Q: The target is phosphohistidine phosphatase from Cyclobacteriaceae.

Target sequence: MKKLLLIRHAKSSWENPFLSDHARPLASRGLRDAPLMGLRLKDKNIRPDLVISSDATRAKETAFLISKVLNYPKQTVVLTRALYHASADEMLAVIRQVDQEINTVFLFGHNPGMNDLMWKLNGTLDNLPTTGIFAVKAAIADWKDFNERNAAFWFEDYPKKG

Starting minibinder: QEEPLSIRQAKDVVAERVEDVVEDYENGELDFSKFTELMIQALLDQMEYILRNQGVTDEKILKETRERLRKLWNKKFN

Predicted structure:
């Protein structure tokens, strides 16, 4: 059983106009929400075998904060430019390259590509909010075969879900 | 050195920025004046990025274009 969690980075700051988009950091709300969502995953006993993140600062920091809560070593987080403002198809290409021995993948990225991929995988939220999680399971042996026909809804969660 | 954003990626950045500003306004964190200022800043930044991506790199031209568009905005809505 392969498990995929799509996680949108936490709320980021627009306060420093001299930073590039790639370098924009988390806002105070994002610094609060990311550990909160990590605790919700911990309470569900959900652990990653692999964490892959956009290398943008806001995505990387979200991945590190959640990984810390889950005792996943931040040094093993895979950072890739390929997920920086990636389209749904670009994210699928990254997912399909994951080693077949990996069962649970956390993938951190950006909207609107995250919305597009969630919708392609039959998600029903109007918008995946910052720090939001959309999760699917697939009864496949190898990530190269992952697609919308074998992905089944598992759960969704986000900071204001109440 | 950072690789420049594609036009599609630049549109994604503006959409994210607009979403963040709208959310802050709906949550009562911005008054209407600050909301409109942040919205026009997001749109002007996107216009400038698109121009640079199309080869318009003269800083004086970019600054004058931005100032002209902001003036038209203020005349129309102020």
């Amino acid at each position: 059983m392969k498990k995929l969690l799509l996680i949108r980075h936490a709320k980021s700051s627009w306060e420093n106009p001299f930073l590039s988009d790639h370098a924009r950091p988390l806002a105070s709300r994002g610094l609060r929400d990311a550990p909160l969502m990590g605790l919700r995953l911990k309470d569900k006993n959900i652990r990653p075998d692999l964490v892959i993140s956009s290398d943008a600062t806001r995505a990387k920091e979200t991945a590190f904060l959640i990984s810390k809560v889950l005792n996943y070593p931040k040094q093993t987080v895979v950072l890739t430019r390929a997920l920086y403002h990636a389209s749904a198809d670009e994210m699928l290409a990254v997912i399909r390259q994951v080693d077949q021995e990996i069962n649970t993948v956390f993938l951190f990225g950006h909207n609107p590509g995250m919305n597009d991929l969630m919708w392609k995988l039959n998600g029903t939220l109007d918008n995946l909010p910052t720090t939001g999680i959309f999760a699917v399971k697939a009864a496949i042996a190898d990530w190269k075969d992952f697609n919308e026909r074998n992905a089944a809804f598992w759960f969704e969660d986000y900071p204001k879900k109440g | 050195q950072e690789e420049p954003l594609s036009i599609r990626q630049a549109k994604d950045v503006v959409a994210e920025r607009v979403e963040d500003v709208v959310e802050d306004y709906e949550n009562g964190e911005l008054d209407f004046s600050k909301f409109t200022e942040l919205m026009i800043q997001a749109l002007l930044d996107q216009m400038e990025y698109i121009l640079r991506n199309q080869g318009v790199t003269d800083e004086k031209i970019l600054k004058e274009t931005r100032e002209r568009l902001r003036k038209l905005w203020n005349k129309k809505f102020n």

A: Every structure and binding outcome here is computed rather than measured.

Q: The first design edits binder Arg17 to Gln and Gln41 to Glu. That would impair recognition of the target. True?

A: Not true; predicted recognition improves. In helix 1, Gln17 keeps arginine's contact with target Trp14 and adds a hydrogen bond to target Asp21. Glu41, in helix 2, only grazes target Phe18. The new bond may help, though the edits aren't separated. Both enter the parent sequence, the base for further edits.

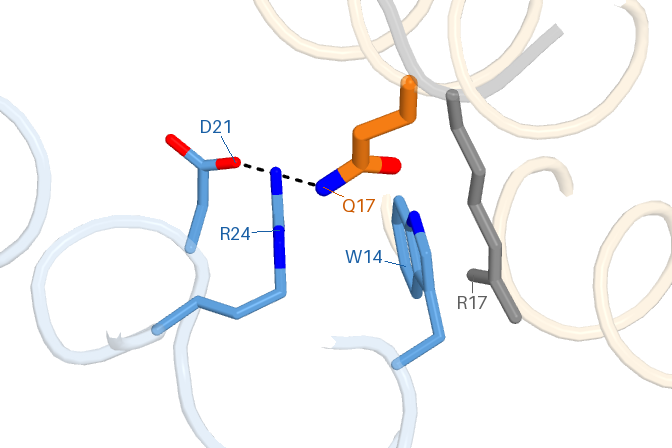
Binder Arg17 to Gln, old side chain gray and new orange, with target Trp14, Asp21 and Arg24 in blue. In every panel, a dashed line is a polar contact in that particular model; the text goes by what most predictions agree on, which may be fewer bonds.

Q: Is binding diminished with binder Asp20 to Ser and Val21 to Ile?

A: No; predicted binding is enhanced, and both edits are kept. Ser20 gives up a salt bridge to target Lys11 but hydrogen-bonds to it and to target Trp14. Ile21, like valine, rests against that tryptophan. A small polar residue beside a larger hydrophobic one may fit the ring better.

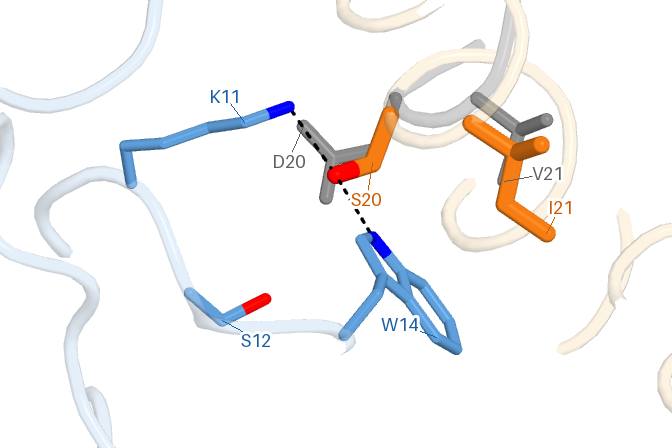
Binder Asp20 to Ser and Val21 to Ile, with target Lys11, Ser12 and Trp14.

Q: Predict the consequence of binder Arg8 to Ser and Glu23 to Arg for target engagement.

A: Probably far weaker engagement, so the parent sequence stays. There, binder Arg8 pairs with target Glu90, and binder Glu23 with target Lys11 and Arg29. The variant can't be placed reliably, plausibly because serine loses one charge pairing and arginine turns the other into repulsion.

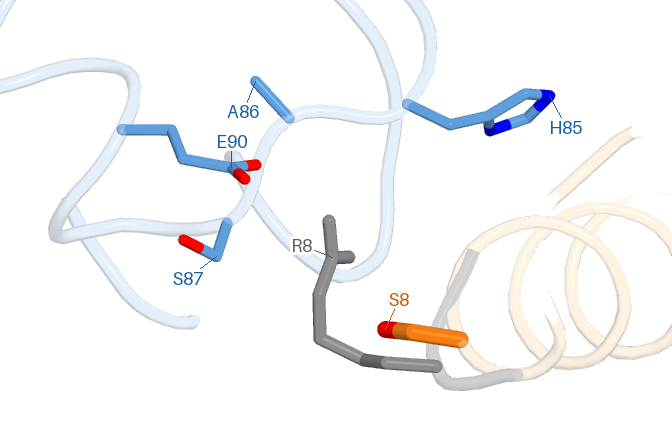
Binder Arg8 to Ser, with target His85, Ala86, Ser87 and Glu90.

Q: Binder Ile21 to Pro with Glu23 to Lys would impair recognition. True?

A: True, predicted recognition is severely impaired, and neither is kept. No dependable binding arrangement emerges. Proline may disrupt helix 1 where isoleucine meets target Trp14, while lysine would bring positive charge toward target Lys11 and Arg29.

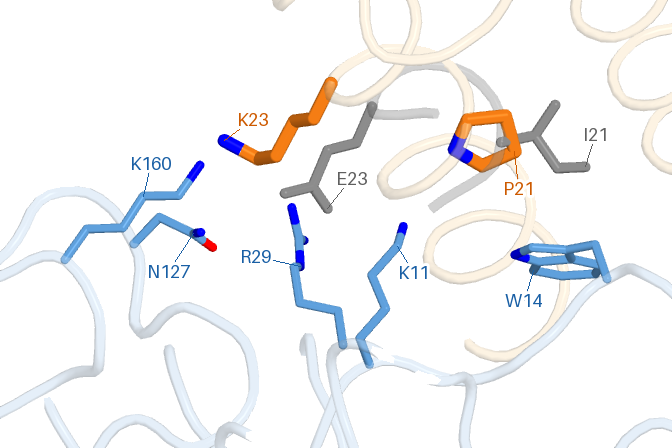
Binder Glu23 to Lys and Ile21 to Pro, with target Lys11, Trp14 and Arg29.

Q: Is binding diminished with binder Glu19 to Trp and Ser20 to Leu?

A: Yes, greatly in the prediction, so both are dropped. Glu19's salt bridge to target Arg8 and hydrogen bond to target Asn127 disappear, and tryptophan finds no lasting partner. Leu20 lacks serine's hydrogen-bonding hydroxyl and only brushes the target. Binder Glu23 also loses its salt bridges. This polar patch seems ill suited to the bulky pair.

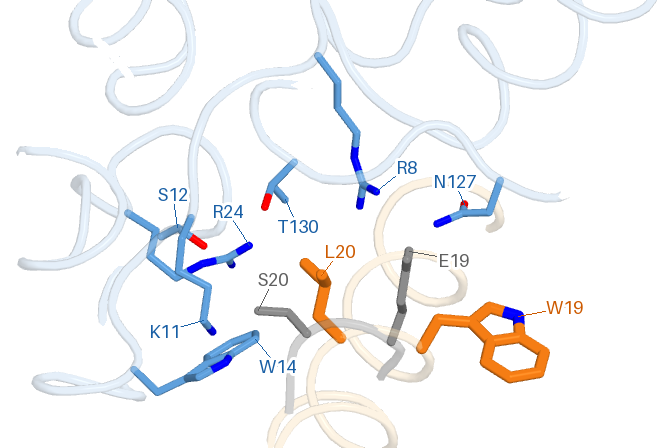
Binder Ser20 to Leu and Glu19 to Trp, with target Arg8, Lys11, Trp14 and Asn127.

Q: What would binder Val13 to Tyr and Leu38 to Tyr do to engagement?

A: Probably weaken it greatly; the parent sequence stands. The binder sits differently: position 13 moves from target Asp21 and His85 to Asn111 and Pro112, and position 38, in helix 2, from target Trp14 to Phe18. The larger rings may not fit the original arrangement.

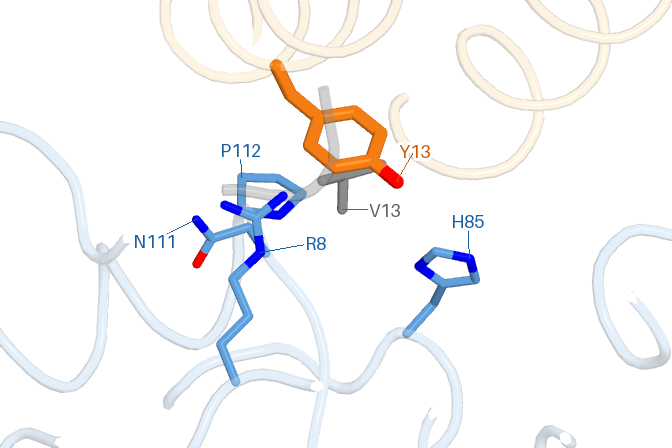
Binder Val13 to Tyr, the old binder laid onto the new pose, with target Arg8, His85, Asn111 and Pro112.

Q: Binder Ser20 to Asp with Leu38 to Ala would impair recognition. True?

A: True, modelled recognition falls sharply, and the pair is discarded. In a changed pose, Asp20 forms a salt bridge with target Lys11 but lacks serine's contacts with target Trp14. Position 38 also leaves that ring for target Phe18. Loosening both holds on the tryptophan together may explain the shift.

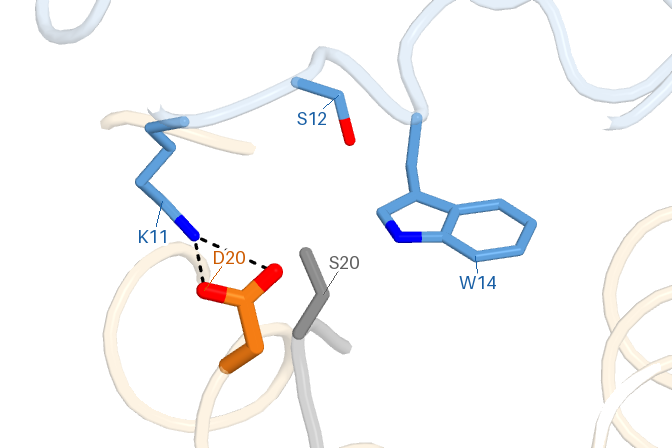
Binder Ser20 to Asp, with target Lys11, Ser12 and Trp14.

Q: Is binding diminished with binder Arg8 to Met, Gln9 to Ser and Glu23 to Val?

A: Yes, predicted binding is much diminished, and none is retained. The binder's placement becomes uncertain. Uncharged methionine and valine cannot replace the salt bridges to target Glu90, Lys11 and Arg29, and serine may be too short for glutamine's hydrogen bond to the backbone of target Tyr84.

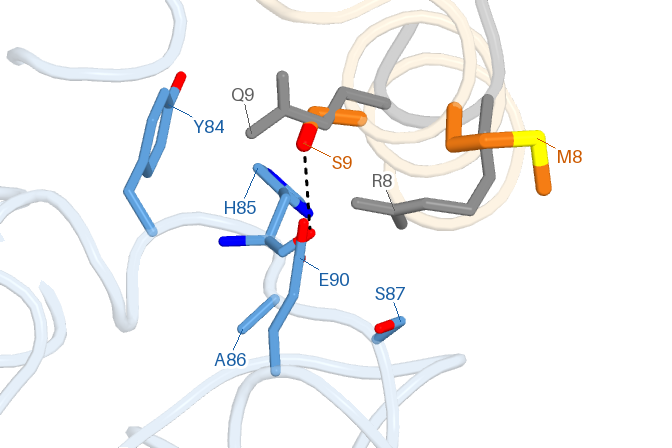
Binder Arg8 to Met and Gln9 to Ser, with target Tyr84, His85 and Glu90.

Q: Predict the consequence of binder Glu3 to Asp, Gln17 to Glu and Ile21 to Leu.

A: Probably much weaker engagement, leaving the parent sequence unchanged. Loop position 3 still skims target Arg81. Glu17 loses the hydrogen bond to target Asp21, whose negative charge may repel it, and Leu21 loses contact with target Trp14. Even conservative edits can change charge or shape enough to matter.

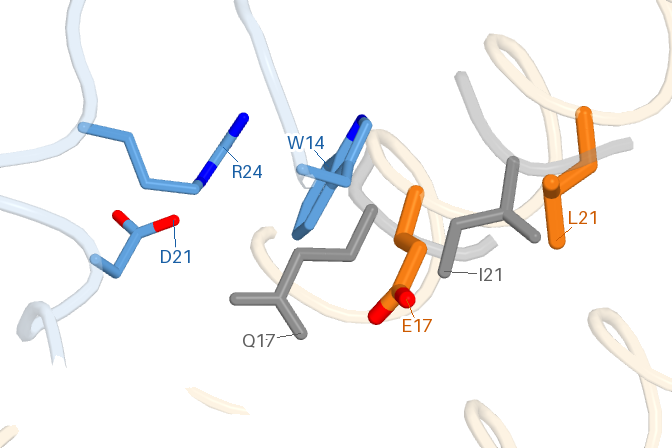
Binder Gln17 to Glu and Ile21 to Leu, with target Trp14, Asp21 and Arg24.

Q: Binder Arg8 to Leu, Glu19 to Asp and Asp24 to Lys would impair recognition. True?

A: True, a large loss is predicted, and all are set aside. Without a trustworthy pose, the reasons are inferred from the old salt bridges: leucine cannot pair with target Glu90, aspartate has less reach toward target Arg8, and lysine could repel target Lys11.

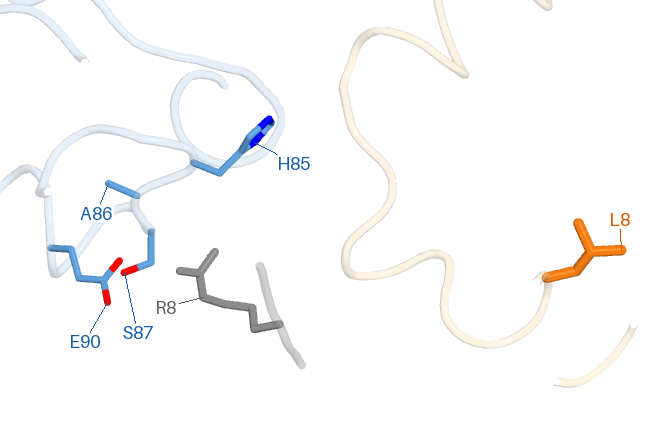
Binder Arg8 to Leu, laid onto the earlier pose, with target His85, Ala86, Ser87 and Glu90.

Q: Is binding diminished with binder Arg8 to Tyr and Glu16 to Ser?

A: Yes, expected binding drops steeply, so neither stays. No convincing complex is found. In the parent sequence, Glu16 forms salt bridges with target Arg8 and Arg58 and hydrogen bonds with target His9 and the Asn111 backbone. Short, neutral serine probably cannot sustain that network, and tyrosine lacks the charge to pair with target Glu90.

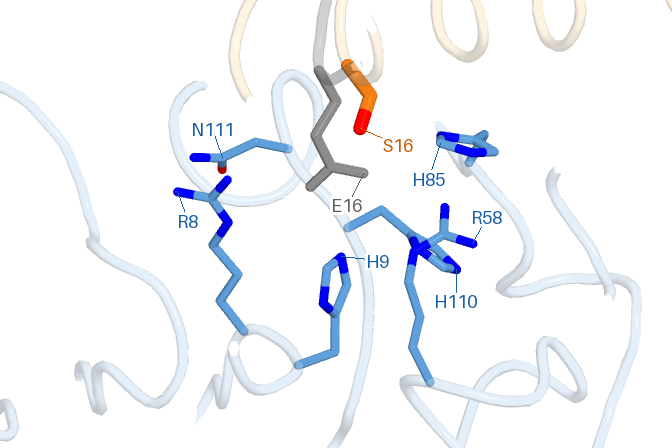
Binder Glu16 to Ser, with target Arg8, His9, Arg58, His85 and Asn111.

Q: How would binder Glu2 to Arg and Gln9 to Val affect engagement?

A: It would probably be far weaker; both are dropped. Loop position 2 swaps a faint contact with target Arg81 for one with Pro17. Val9 lies against target His85, but its side chain cannot hydrogen-bond to the target Tyr84 backbone, and binder Leu5 loses that tyrosine too. The new packing apparently doesn't compensate.

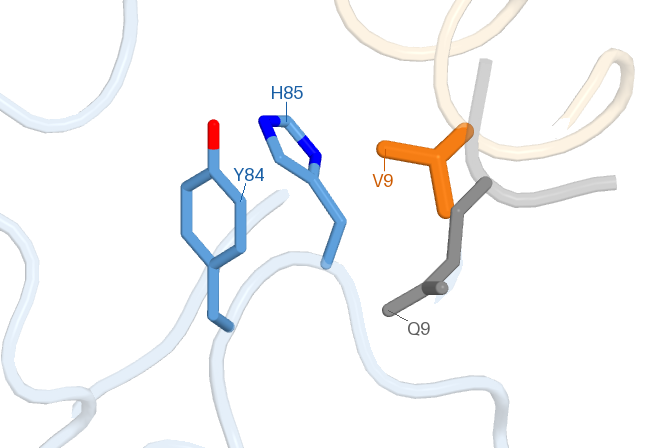
Binder Gln9 to Val, with target Tyr84 and His85.

Q: Binder Gln9 to Gly with Gln17 to Arg would impair recognition. True?

A: True, computed recognition is far poorer, and the parent sequence holds. Arg17 still meets target Trp14, but the glutamines' hydrogen bonds to target Tyr84 and Asp21 are gone. Flexible glycine may also destabilize helix 1.

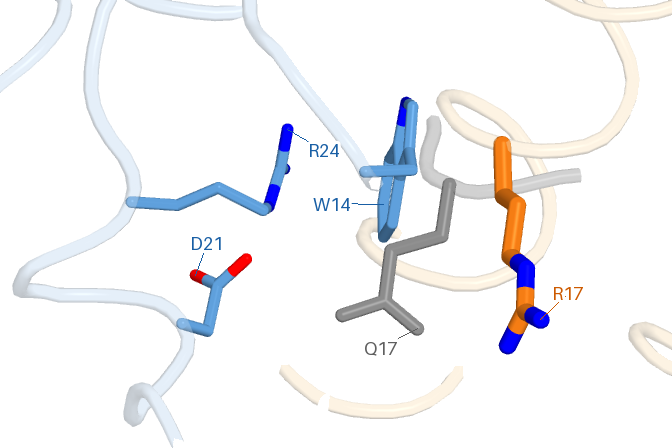
Binder Gln17 to Arg, with target Trp14, Asp21 and Arg24.

Q: Is binding diminished with binder Asp12 to Trp and Val13 to His?

A: Yes, heavily in the model, so neither is adopted. Trp12 keeps target Pro112 and adds His85 and Ala86. His13 trades target His85 for Trp14 and hydrogen-bonds to target Asp21. However, binder Gln9 loses its bond to target Tyr84, and binder Glu16 its salt bridge to target Arg8. The added bulk may displace more valuable contacts.

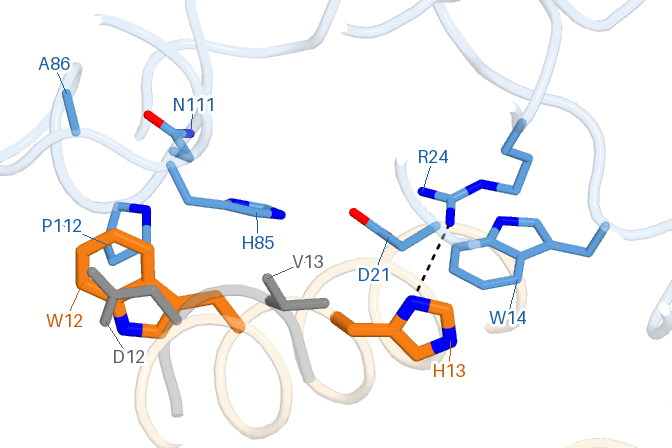
Binder Asp12 to Trp and Val13 to His, with target Trp14, Asp21, His85, Ala86 and Pro112.

Q: Predict the consequence of binder Glu3 to Lys and Asp12 to Tyr.

A: Probably weaker engagement, and the pair is left out. Lys3 loses a glancing contact with target Arg81, while Tyr12 keeps target Pro112 and adds His85. Binder Gln17 loses its bond to target Asp21, and binder Ile21 its contact with target Trp14. Again, a ring at position 12 may unsettle the rest of the helix.

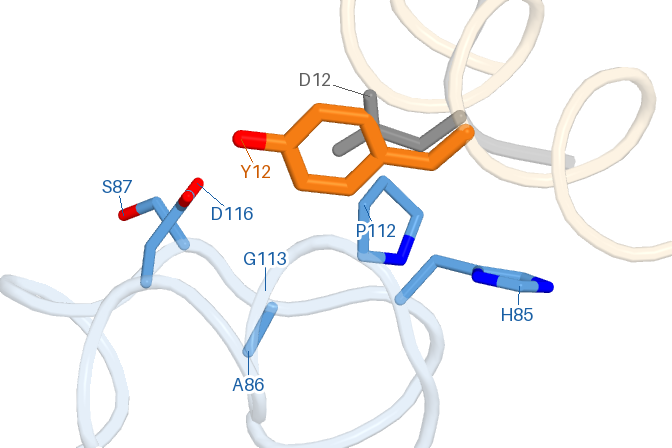
Binder Asp12 to Tyr, with target His85, Ala86 and Pro112.

Q: Binder Leu38 to Ala, Gln46 to Met and Trp73 to Leu would impair recognition. True?

A: Not true; predicted recognition improves, and all are kept. Ala38 only brushes target Trp14 and Pro17, while binder loop residue Leu30 settles against that tryptophan. Binder Ser20 gains a hydrogen bond to target Ser12, though binder Glu23 loses its salt bridge to target Lys11. Positions 46 and 73, in helices 2 and 3, make no stable target contact before or after. They may alter internal packing, but the contacts don't clearly explain the gain.

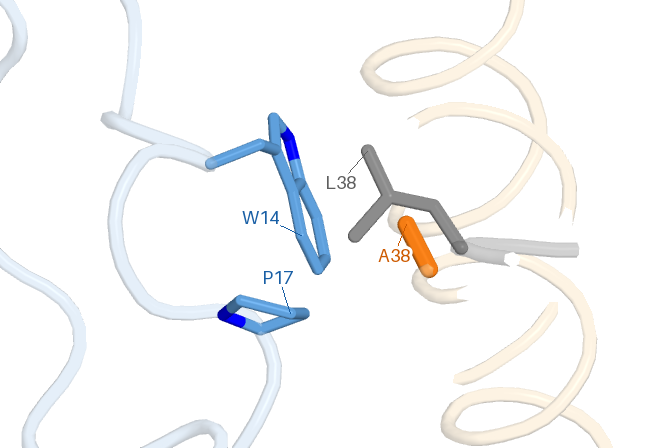
Binder Leu38 to Ala, with target Trp14 and Pro17.

Q: Which design is best overall?

A: That last one, predicted to be far better than the start, with a confidently modelled interface. It carries Gln17, Ser20, Ile21, Ala38, Glu41, Met46 and Leu73.

Final sequence: QEEPLSIRQAKDVVAEQVESIVEDYENGELDFSKFTEAMIEALLDMMEYILRNQGVTDEKILKETRERLRKLLNKKFN

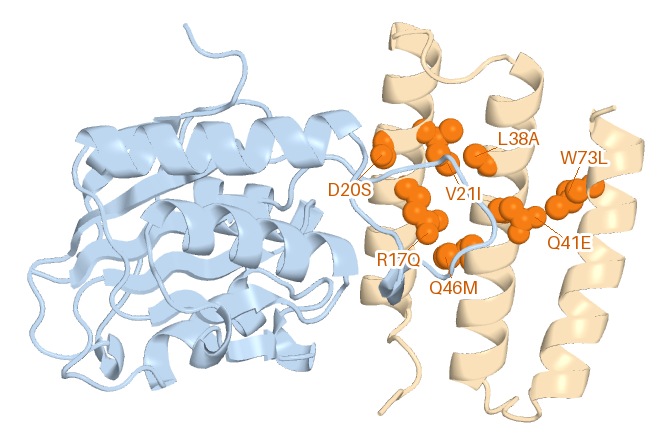
The final complex, target pale blue and binder pale orange, with side chains that differ from the start as orange spheres.

Q: What does this target want from a binder?

A: The predictions favor a helix with matching charges: binder Arg8 for target Glu90, binder Glu16 for target Arg8 and Arg58, binder Glu19 for target Arg8, and acids at binder positions 23 and 24 for target Arg29 and Lys11. They favor neutral hydrogen-bonding side chains too, with binder Gln9 at the target Tyr84 backbone, Gln17 at target Asp21, and Ser20 at target Lys11, Ser12 and Trp14.

For packing, they favor binder Leu5 on target Tyr84, compact Val13 on target His85, and Ile21 and Leu30 around target Trp14. Binder Glu37 and Glu41 lie against target Pro17 and Phe18.

They disfavor removing or reversing those paired charges, rings at binder positions 12 and 13, hydrophobic bulk at 19 and 20, and proline or glycine in helix 1. Because edits come in groups, each preference is an inference, and context matters: binder Ala38 appears in both a much poorer design and the best one.